# Mutating a nanobody against a bacterial ABM domain-containing protein

Target, an ABM domain-containing protein: MAVFAVFTGKGFTKQMYEALRVEVKWETRLAPGGLFHVCGFDAAGDLHVADVWESEEQMNAFVGTRLVPAFQKLGIPMPEVSVFPAHNVNVYPGASRFALK

Starting nanobody, numbered sequentially rather than by an antibody scheme: QVQLQESGGGLVQAGGSLRLSCAASGRTSRSRPMGWFRQAPGKEREFVATIKGLKGTTYYTDSVKGRFTISRDNAKNTVYLQMNSLKPDDTAVYYCAAMQPWYEDIEDPELYEYWGQGTQVTVSS

Predicted complex (target, then binder):
Amino acid sequence: MAVFAVFTGKGFTKQMYEALRVEVKWETRLAPGGLFHVCGFDAAGDLHVADVWESEEQMNAFVGTRLVPAFQKLGIPMPEVSVFPAHNVNVYPGASRFALK
Amino acid sequence: QVQLQESGGGLVQAGGSLRLSCAASGRTSRSRPMGWFRQAPGKEREFVATIKGLKGTTYYTDSVKGRFTISRDNAKNTVYLQMNSLKPDDTAVYYCAAMQPWYEDIEDPELYEYWGQGTQVTVSS
Repeated sequence: MAVFAVFTGKGFTKQMYEALRVEVKWETRLAPGGLFHVCGFDAAGDLHVADVWESEEQMNAFVGTRLVPAFQKLGIPMPEVSVFPAHNVNVYPGASRFALK
Repeated sequence: QVQLQESGGGLVQAGGSLRLSCAASGRTSRSRPMGWFRQAPGKEREFVATIKGLKGTTYYTDSVKGRFTISRDNAKNTVYLQMNSLKPDDTAVYYCAAMQPWYEDIEDPELYEYWGQGTQVTVSS
């Protein structure tokens, strides 16, 4: 069952996100089961991520084995996560420009 | 932040039943593992039961299997421990706890980052 996950990170800055992106390299070493990822920052500069995964198990495996060690190494605070069943998922044709190799 | 509040403890005779409740508030998710540990005087805190994931997979320590049932009510953000066929050895302070969903070792108390204050369960012979 596909899942929709929301991460919110108070005090989780753009600079912290970029440090994680460089450390974890999830855009070149693709996470099994990853379907969609978008990251933004609100007016206070706090992180918001929306993810879609093939399964909760695959998301937890990526977070637990690749993200958590990177958070610890870099001293970056853990974001809060909320996970939901993906009731409906649509991909519009224009999204193909964001596809990873 | 997650805050946990236990209730339902008390004194019960051996063979009796008791239901513990743990109400969660703050940023909660039904996929977050939530469960129960217990600590008898002079002993280390031990794992009792946890419910985890969107599917609600349950885990129990061997000594309570068949007697205790963990369940949850997602609408109320509440986890329950139904304790049947209670024995004097079940006497302990019972703690509700929650961990991040990506940890696999659900029996390790060090991986649980949120804890309630505990509720006393006393089983008389």

Every structure and every effect on binding described here is a computed prediction, not a measurement.

## 1. R32Y

With R32Y in CDR1, predicted binding is essentially unchanged from the starting design. Arg32 forms a salt bridge with target Glu80, on a strand, whereas tyrosine lies against neighbouring Val81 and hydrogen-bonds to its backbone. Binder Arg27 loses target Thr8 and Glu80, and binder Pro101 loses its backbone hydrogen bond to target Asn60. Gains and losses seem to cancel, and the starting sequence remains the working design.

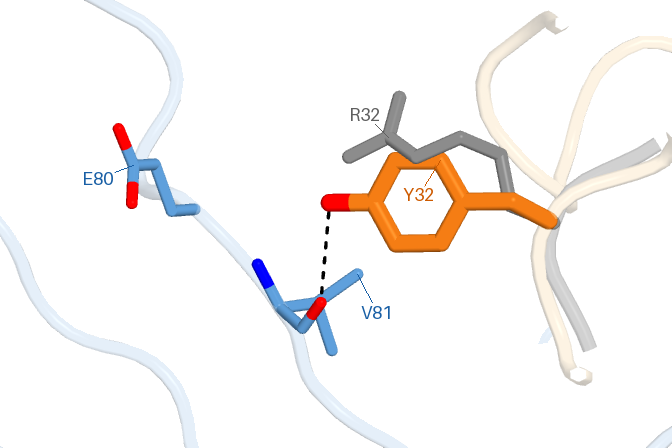
R32Y near target Glu80 and Val81, with the old side chain gray, the new one orange and target residues blue. Dashes in these pictures mark polar contacts in a single prediction; a bond that most other predictions lack is treated as absent in the text.

## 2. S29L

Modelled binding by the S29L variant resembles that of the working design. Ser29, in CDR1, hydrogen-bonds to the backbone of target Val83, while leucine finds no lasting contact. Binder Thr28 now meets target Glu80 as Arg27 lets go, so the loop may compensate by rearranging. Serine stays.

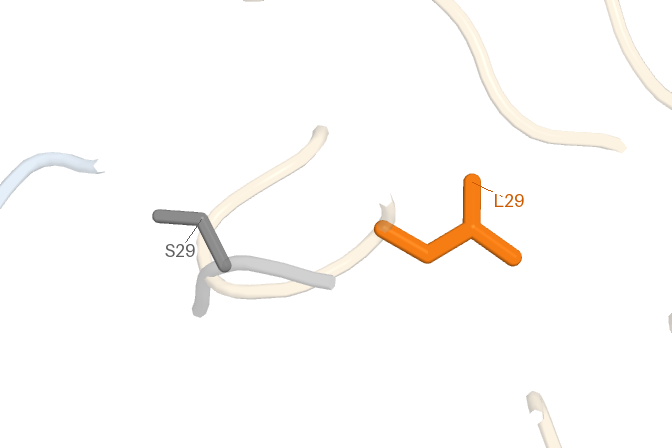
S29L, with the old binder laid onto the new pose and no target residue near enough to draw.

## 3. G53V

G53V appears to impair predicted binding. Gly53, in CDR2, only grazes Glu56 on a target helix, and with valine the complex cannot be placed reliably. A branched side chain may crowd this spot or disturb adjacent Leu54, which touches target Met1, Glu56, Val83 and Pro85. Glycine is retained.

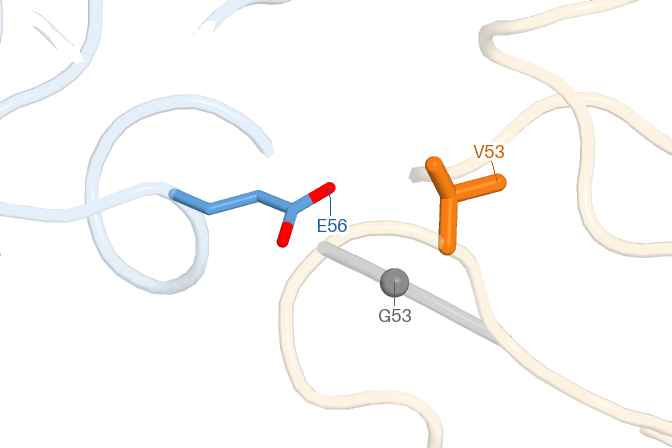
G53V beside target Glu56, with the variant laid onto the earlier design's pose.

## 4. G53R

By the model's reckoning, the G53R variant is a weaker binder than the working design. Arginine could in principle turn glycine's marginal contact with target Glu56 into a salt bridge, but no dependable binding arrangement emerges. Complementary charge does not seem to make up for losing glycine, and the mutation is dropped.

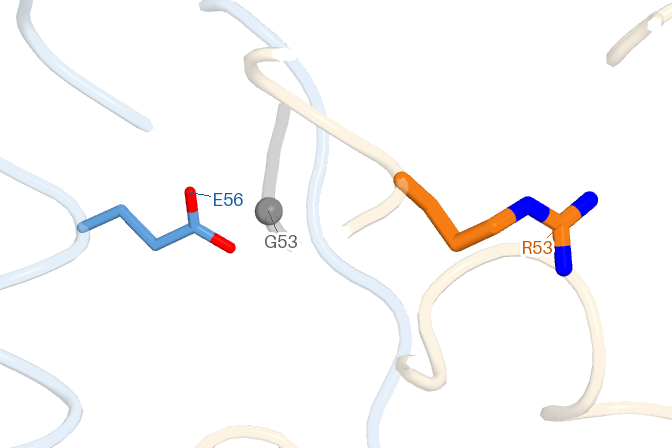
G53R and target Glu56, with the variant superimposed on the earlier pose.

## 5. Y114R

In this model, Y114R leaves the nanobody no better or worse at binding. Tyr114, in CDR3, hydrogen-bonds to target Glu80. Arginine makes no persistent contact despite its opposite charge, and binder Arg27 also releases target Thr8 and Glu80. These polar contacts look dispensable, but nothing is gained, so tyrosine stays.

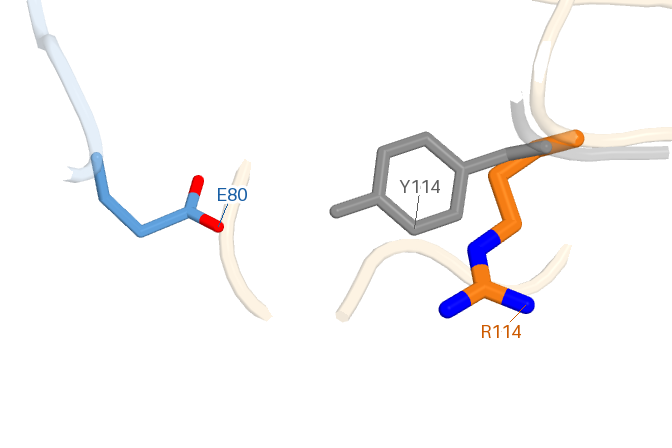
Y114R shown with target Glu80.

## 6. G53D

G53D weakens predicted binding relative to the working design. The slight contact with target Glu56 again gives way to an uncertain pose. Repulsion between carboxylates is possible, but valine and arginine also fare worse, which points to limited room or a backbone conformation that needs glycine. The working design is unchanged.

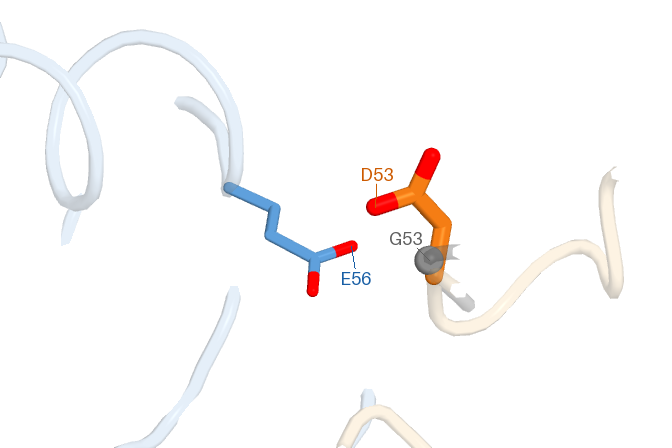
G53D next to target Glu56.

## 7. W102H

Computed binding by the W102H variant trails far behind the working design. Trp102, in CDR3, lies against the target's helical Asn60, Val63, Gly64 and Val68, along with loop residue Met78 and strand residue Val81. With histidine there is no trustworthy pose. The smaller, more polar ring probably cannot cover this largely nonpolar surface, and tryptophan is kept.

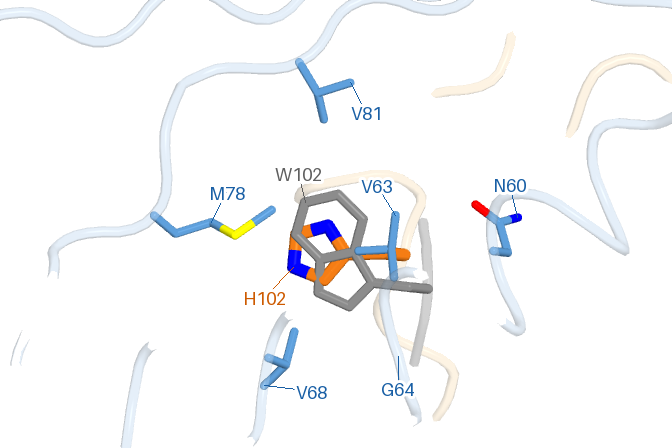
W102H among target Asn60, Val63, Gly64, Val68, Met78 and Val81.

## 8. Q100Y

Q100Y appears to improve modelled binding. Gln100, in CDR3, merely brushes target Val81, whereas tyrosine rests against target Met78, and aromatic rings pair well with methionine. Binder Trp102 also reaches target Phe7 and Ser29 meets target Ser82, though Arg27 leaves target Glu80. The likely benefit is a broader hydrophobic patch around the tryptophan. This variant becomes the working design.

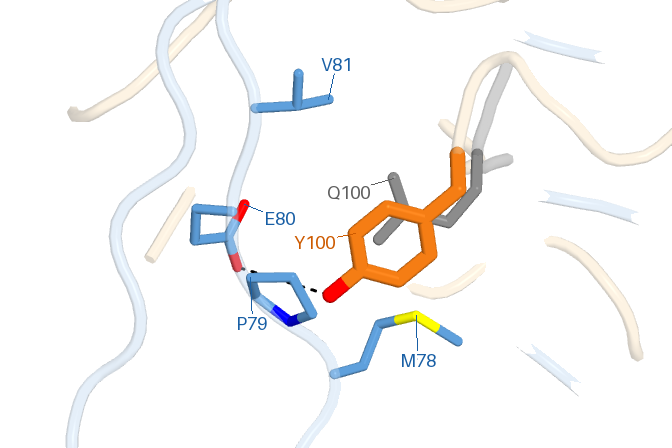
Q100Y alongside target Met78, Pro79, Glu80 and Val81.

## 9. G53T

The model rates the G53T variant a weaker binder than the working design. Threonine, like glycine, hardly reaches target Glu56, but CDR1 rearranges. Binder Ser29 loses target Ser82 and Val83, and Ser31 loses its hydrogen bond to target Glu56, while Thr28 picks up target Glu80 and Val81. A side chain here may disturb the neighbouring loop without adding anything itself, so Gly53 remains.

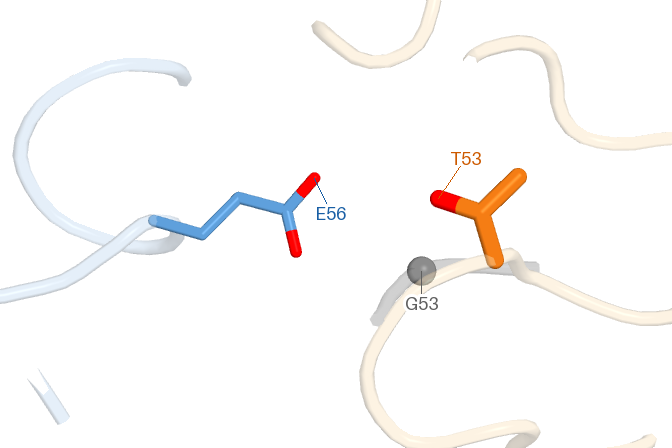
G53T close to target Glu56.

## 10. M34I

In this model, M34I leaves the nanobody better at binding. Neither residue at this CDR1 position keeps contact with the target. Binder Leu54 gains target Phe84, while Ser31 loses its hydrogen bond to target Glu56. Position 34 usually faces a nanobody's core, so isoleucine may change how the loops are supported, but the contacts do not really explain the gain. M34I joins Q100Y in the working design.

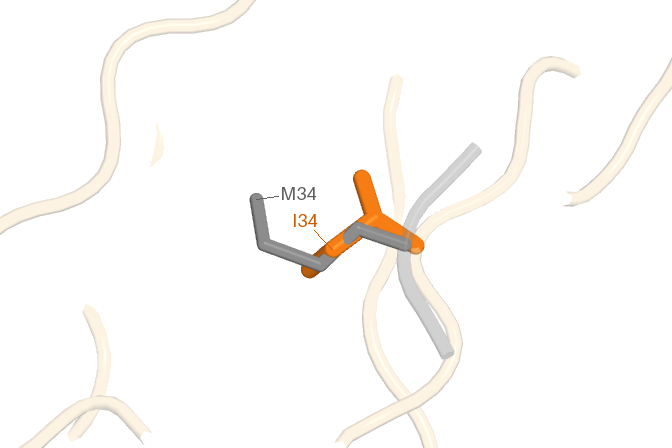
M34I, with no target residue close enough to be shown.

## 11. S29K

With S29K, predicted binding is weakened. Ser29 by now only skims target Val81, Ser82 and Val83, and lysine holds no contact, although binder Ser31 gains a hydrogen bond to the target's Val81 backbone. Leucine was tolerated earlier, so size alone is an unlikely cause. The charge or the altered background may matter, but the contacts leave this open. Serine stays.

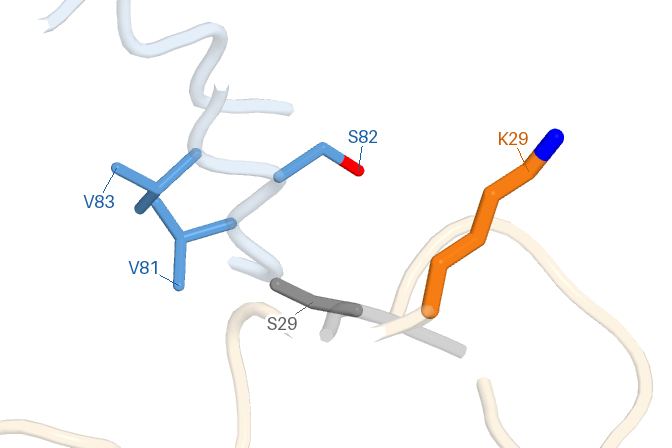
S29K near target Val81, Ser82 and Val83.

## 12. R32Y

Modelled binding by the R32Y variant, now built on Q100Y and M34I, surpasses that of the working design. The local exchange is as before: the salt bridge to target Glu80 goes, and tyrosine lies against target Val81 and hydrogen-bonds to its backbone. This time no contacts are lost elsewhere, which may be why the exchange pays off. A neutral mutation can thus become useful in another background, and R32Y is carried forward.

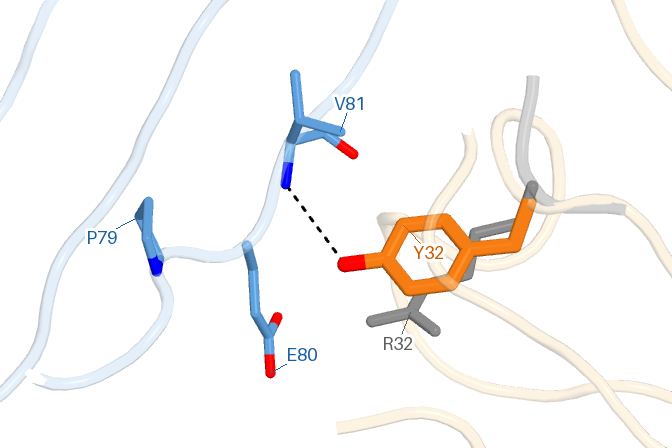
R32Y with target Pro79, Glu80 and Val81.

## 13. K55R

K55R appears to have no effect on predicted binding. Lys55, in CDR2, only just reaches target Glu57, and arginine makes similarly glancing contact with Glu57 and Met1. The charge is conserved and neither side chain forms a salt bridge, suggesting a peripheral position. Lysine is retained.

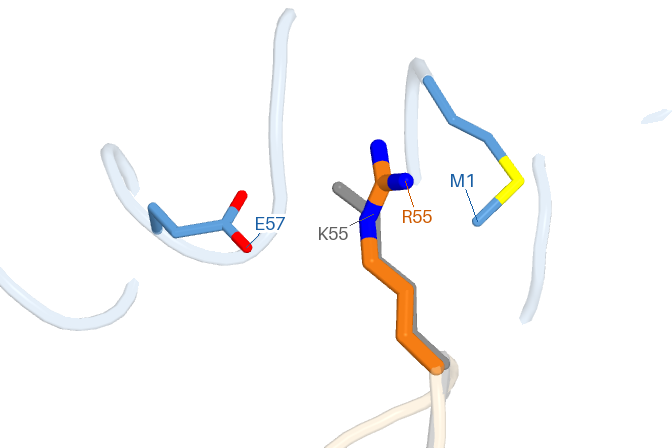
K55R beside target Met1 and Glu57.

## 14. W102Q

By the model's reckoning, the W102Q variant is a far weaker binder than the working design. Trp102 now touches target Phe7, Asn60, Val63, Gly64, Met78 and Val81, and glutamine leaves the complex without a reliable arrangement. As with histidine, the large nonpolar face is gone, and the adopted mutations evidently cannot compensate. Tryptophan stays.

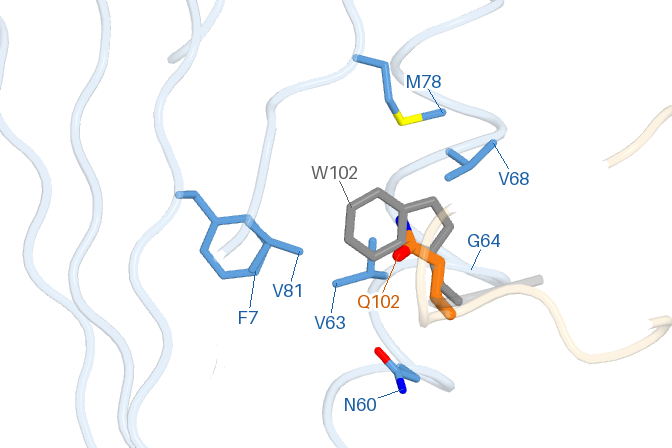
W102Q laid onto the earlier design's pose, among target Phe7, Asn60, Val63, Gly64, Val68, Met78 and Val81.

## 15. Y114F

In this model, Y114F leaves binding about where it was. Tyr114 has only marginal contact with target Glu80 at this stage, and removing its hydroxyl ends even that. Together with the arginine result, this suggests the position contributes little to the interface. The mutation is not adopted.

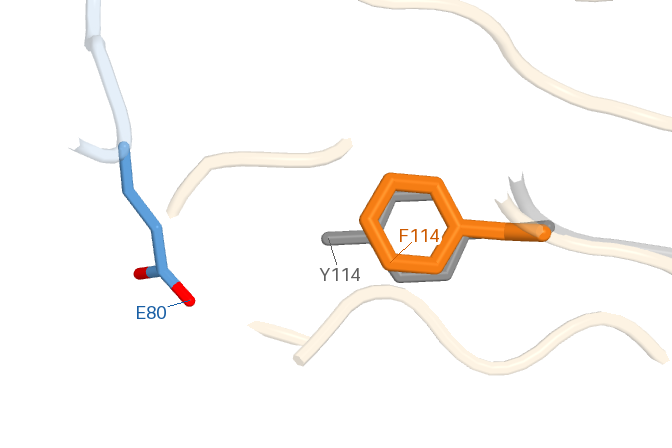
Y114F near target Glu80.

## 16. Y100E

Y100E greatly weakens predicted binding. Glutamate loses tyrosine's contact with target Met78, and the pose shifts. Binder Thr28 comes off target Val81 and Ser31 off target Ser82 and Val83, and a new salt bridge from binder Arg27 to target Glu80 does not offset the losses. A carboxylate probably suits this nonpolar spot poorly, especially near Glu80, so Tyr100 stays.

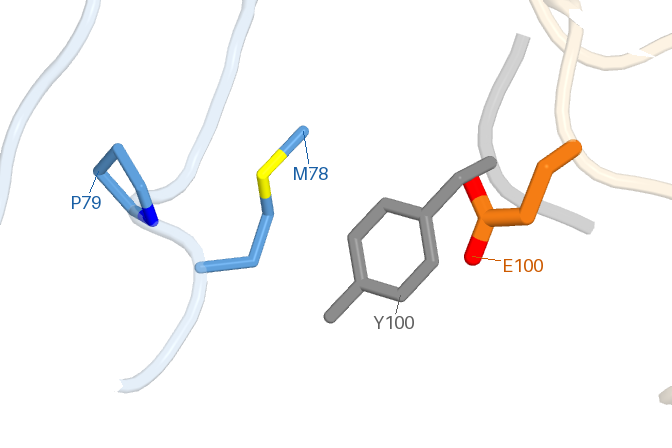
Y100E with target Met78 and Pro79.

## 17. T28N

Computed binding by the T28N variant is much like that of the working design. Thr28, in CDR1, rests against target Val81. Asparagine keeps that contact, hydrogen-bonds to the Val81 backbone and reaches target Ser82. The new bond may only repay the cost of stripping water from the amide, and threonine is kept.

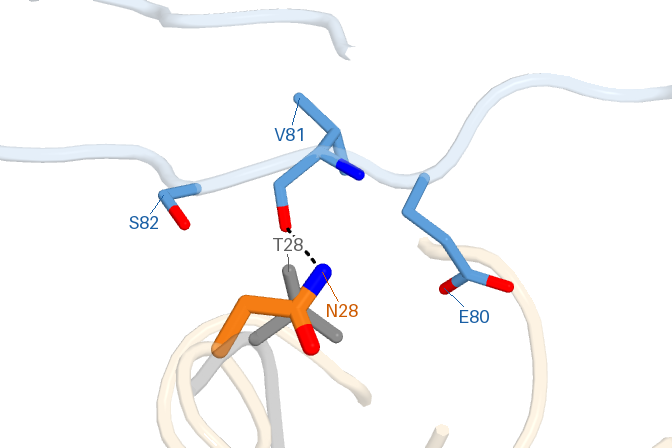
T28N alongside target Glu80, Val81 and Ser82.

## 18. S31Y

S31Y appears to impair predicted binding severely. Ser31, in CDR1, sits against target Ser82 and Val83 and hydrogen-bonds to the Val83 backbone. Tyrosine instead contacts target Glu56, Met59, Val81 and Val83 and hydrogen-bonds to target Asn60. However, binder Tyr32 and Pro101 both lose target Val81, including Tyr32's hydrogen bond. The bulky ring probably wedges these neighbours off the strand, and the mutation is dropped.

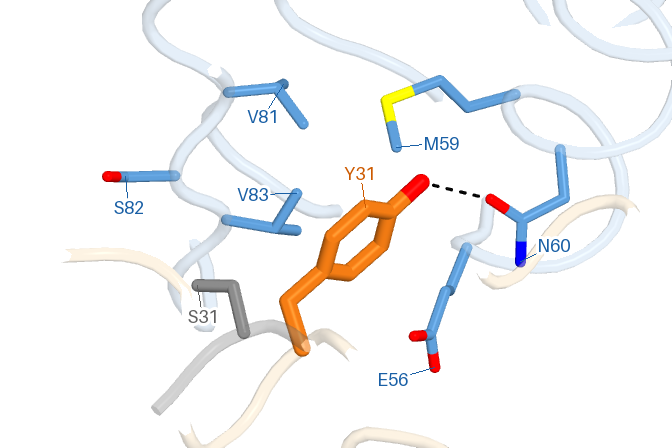
S31Y among target Glu56, Met59, Asn60, Val81, Ser82 and Val83.

## The final design and what the target favors

The best design combines Q100Y, M34I and R32Y. It is predicted to bind far better than the starting nanobody, with a confidently modelled interface.

Final sequence: QVQLQESGGGLVQAGGSLRLSCAASGRTSRSYPIGWFRQAPGKEREFVATIKGLKGTTYYTDSVKGRFTISRDNAKNTVYLQMNSLKPDDTAVYYCAAMYPWYEDIEDPELYEYWGQGTQVTVSS

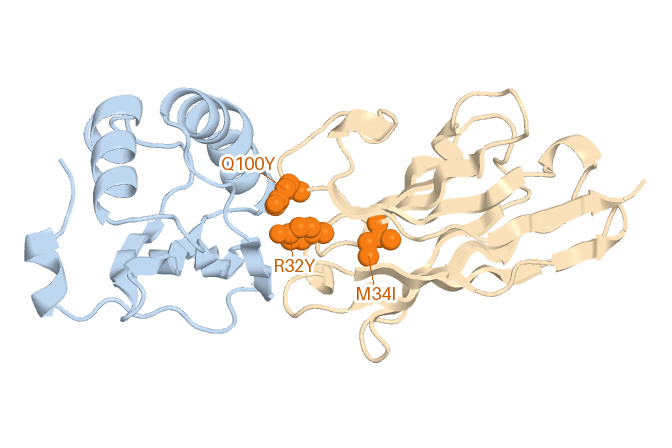
The whole final complex, with the target pale blue, the binder pale orange and side chains that differ from the start as orange spheres.

The predictions favor large aromatic side chains in CDR3. Binder Trp102 covers the surface formed by target Phe7, Asn60, Val63, Gly64, Met78 and Val81, and Tyr100 extends that coverage at Met78. Between them, Pro101 touches target Val81 and hydrogen-bonds through its backbone to Asn60. Smaller polar replacements at 102 and a negative charge at 100 are strongly disfavored.

Along the target strand, the predictions favor close packing with hydrogen bonds to the backbone: a small serine at binder position 31 for target Val83 and, with Tyr100 and Ile34 in place, tyrosine at 32 for target Val81. Avoid an aromatic ring at 31 and lysine at 29. Isoleucine at 34 seems to help indirectly.

In CDR2, Leu54 supplies a hydrophobic side chain against target Met1, Glu56, Val83 and Pro85, though it was never varied, and glycine beside it at 53 outperforms every replacement tried. Binder positions 28, 55 and 114 tolerate the changes tested without predicted gain. Overall, the predictions favor covering the target's nonpolar surface and satisfying its strand backbone over pairing charges with its glutamates.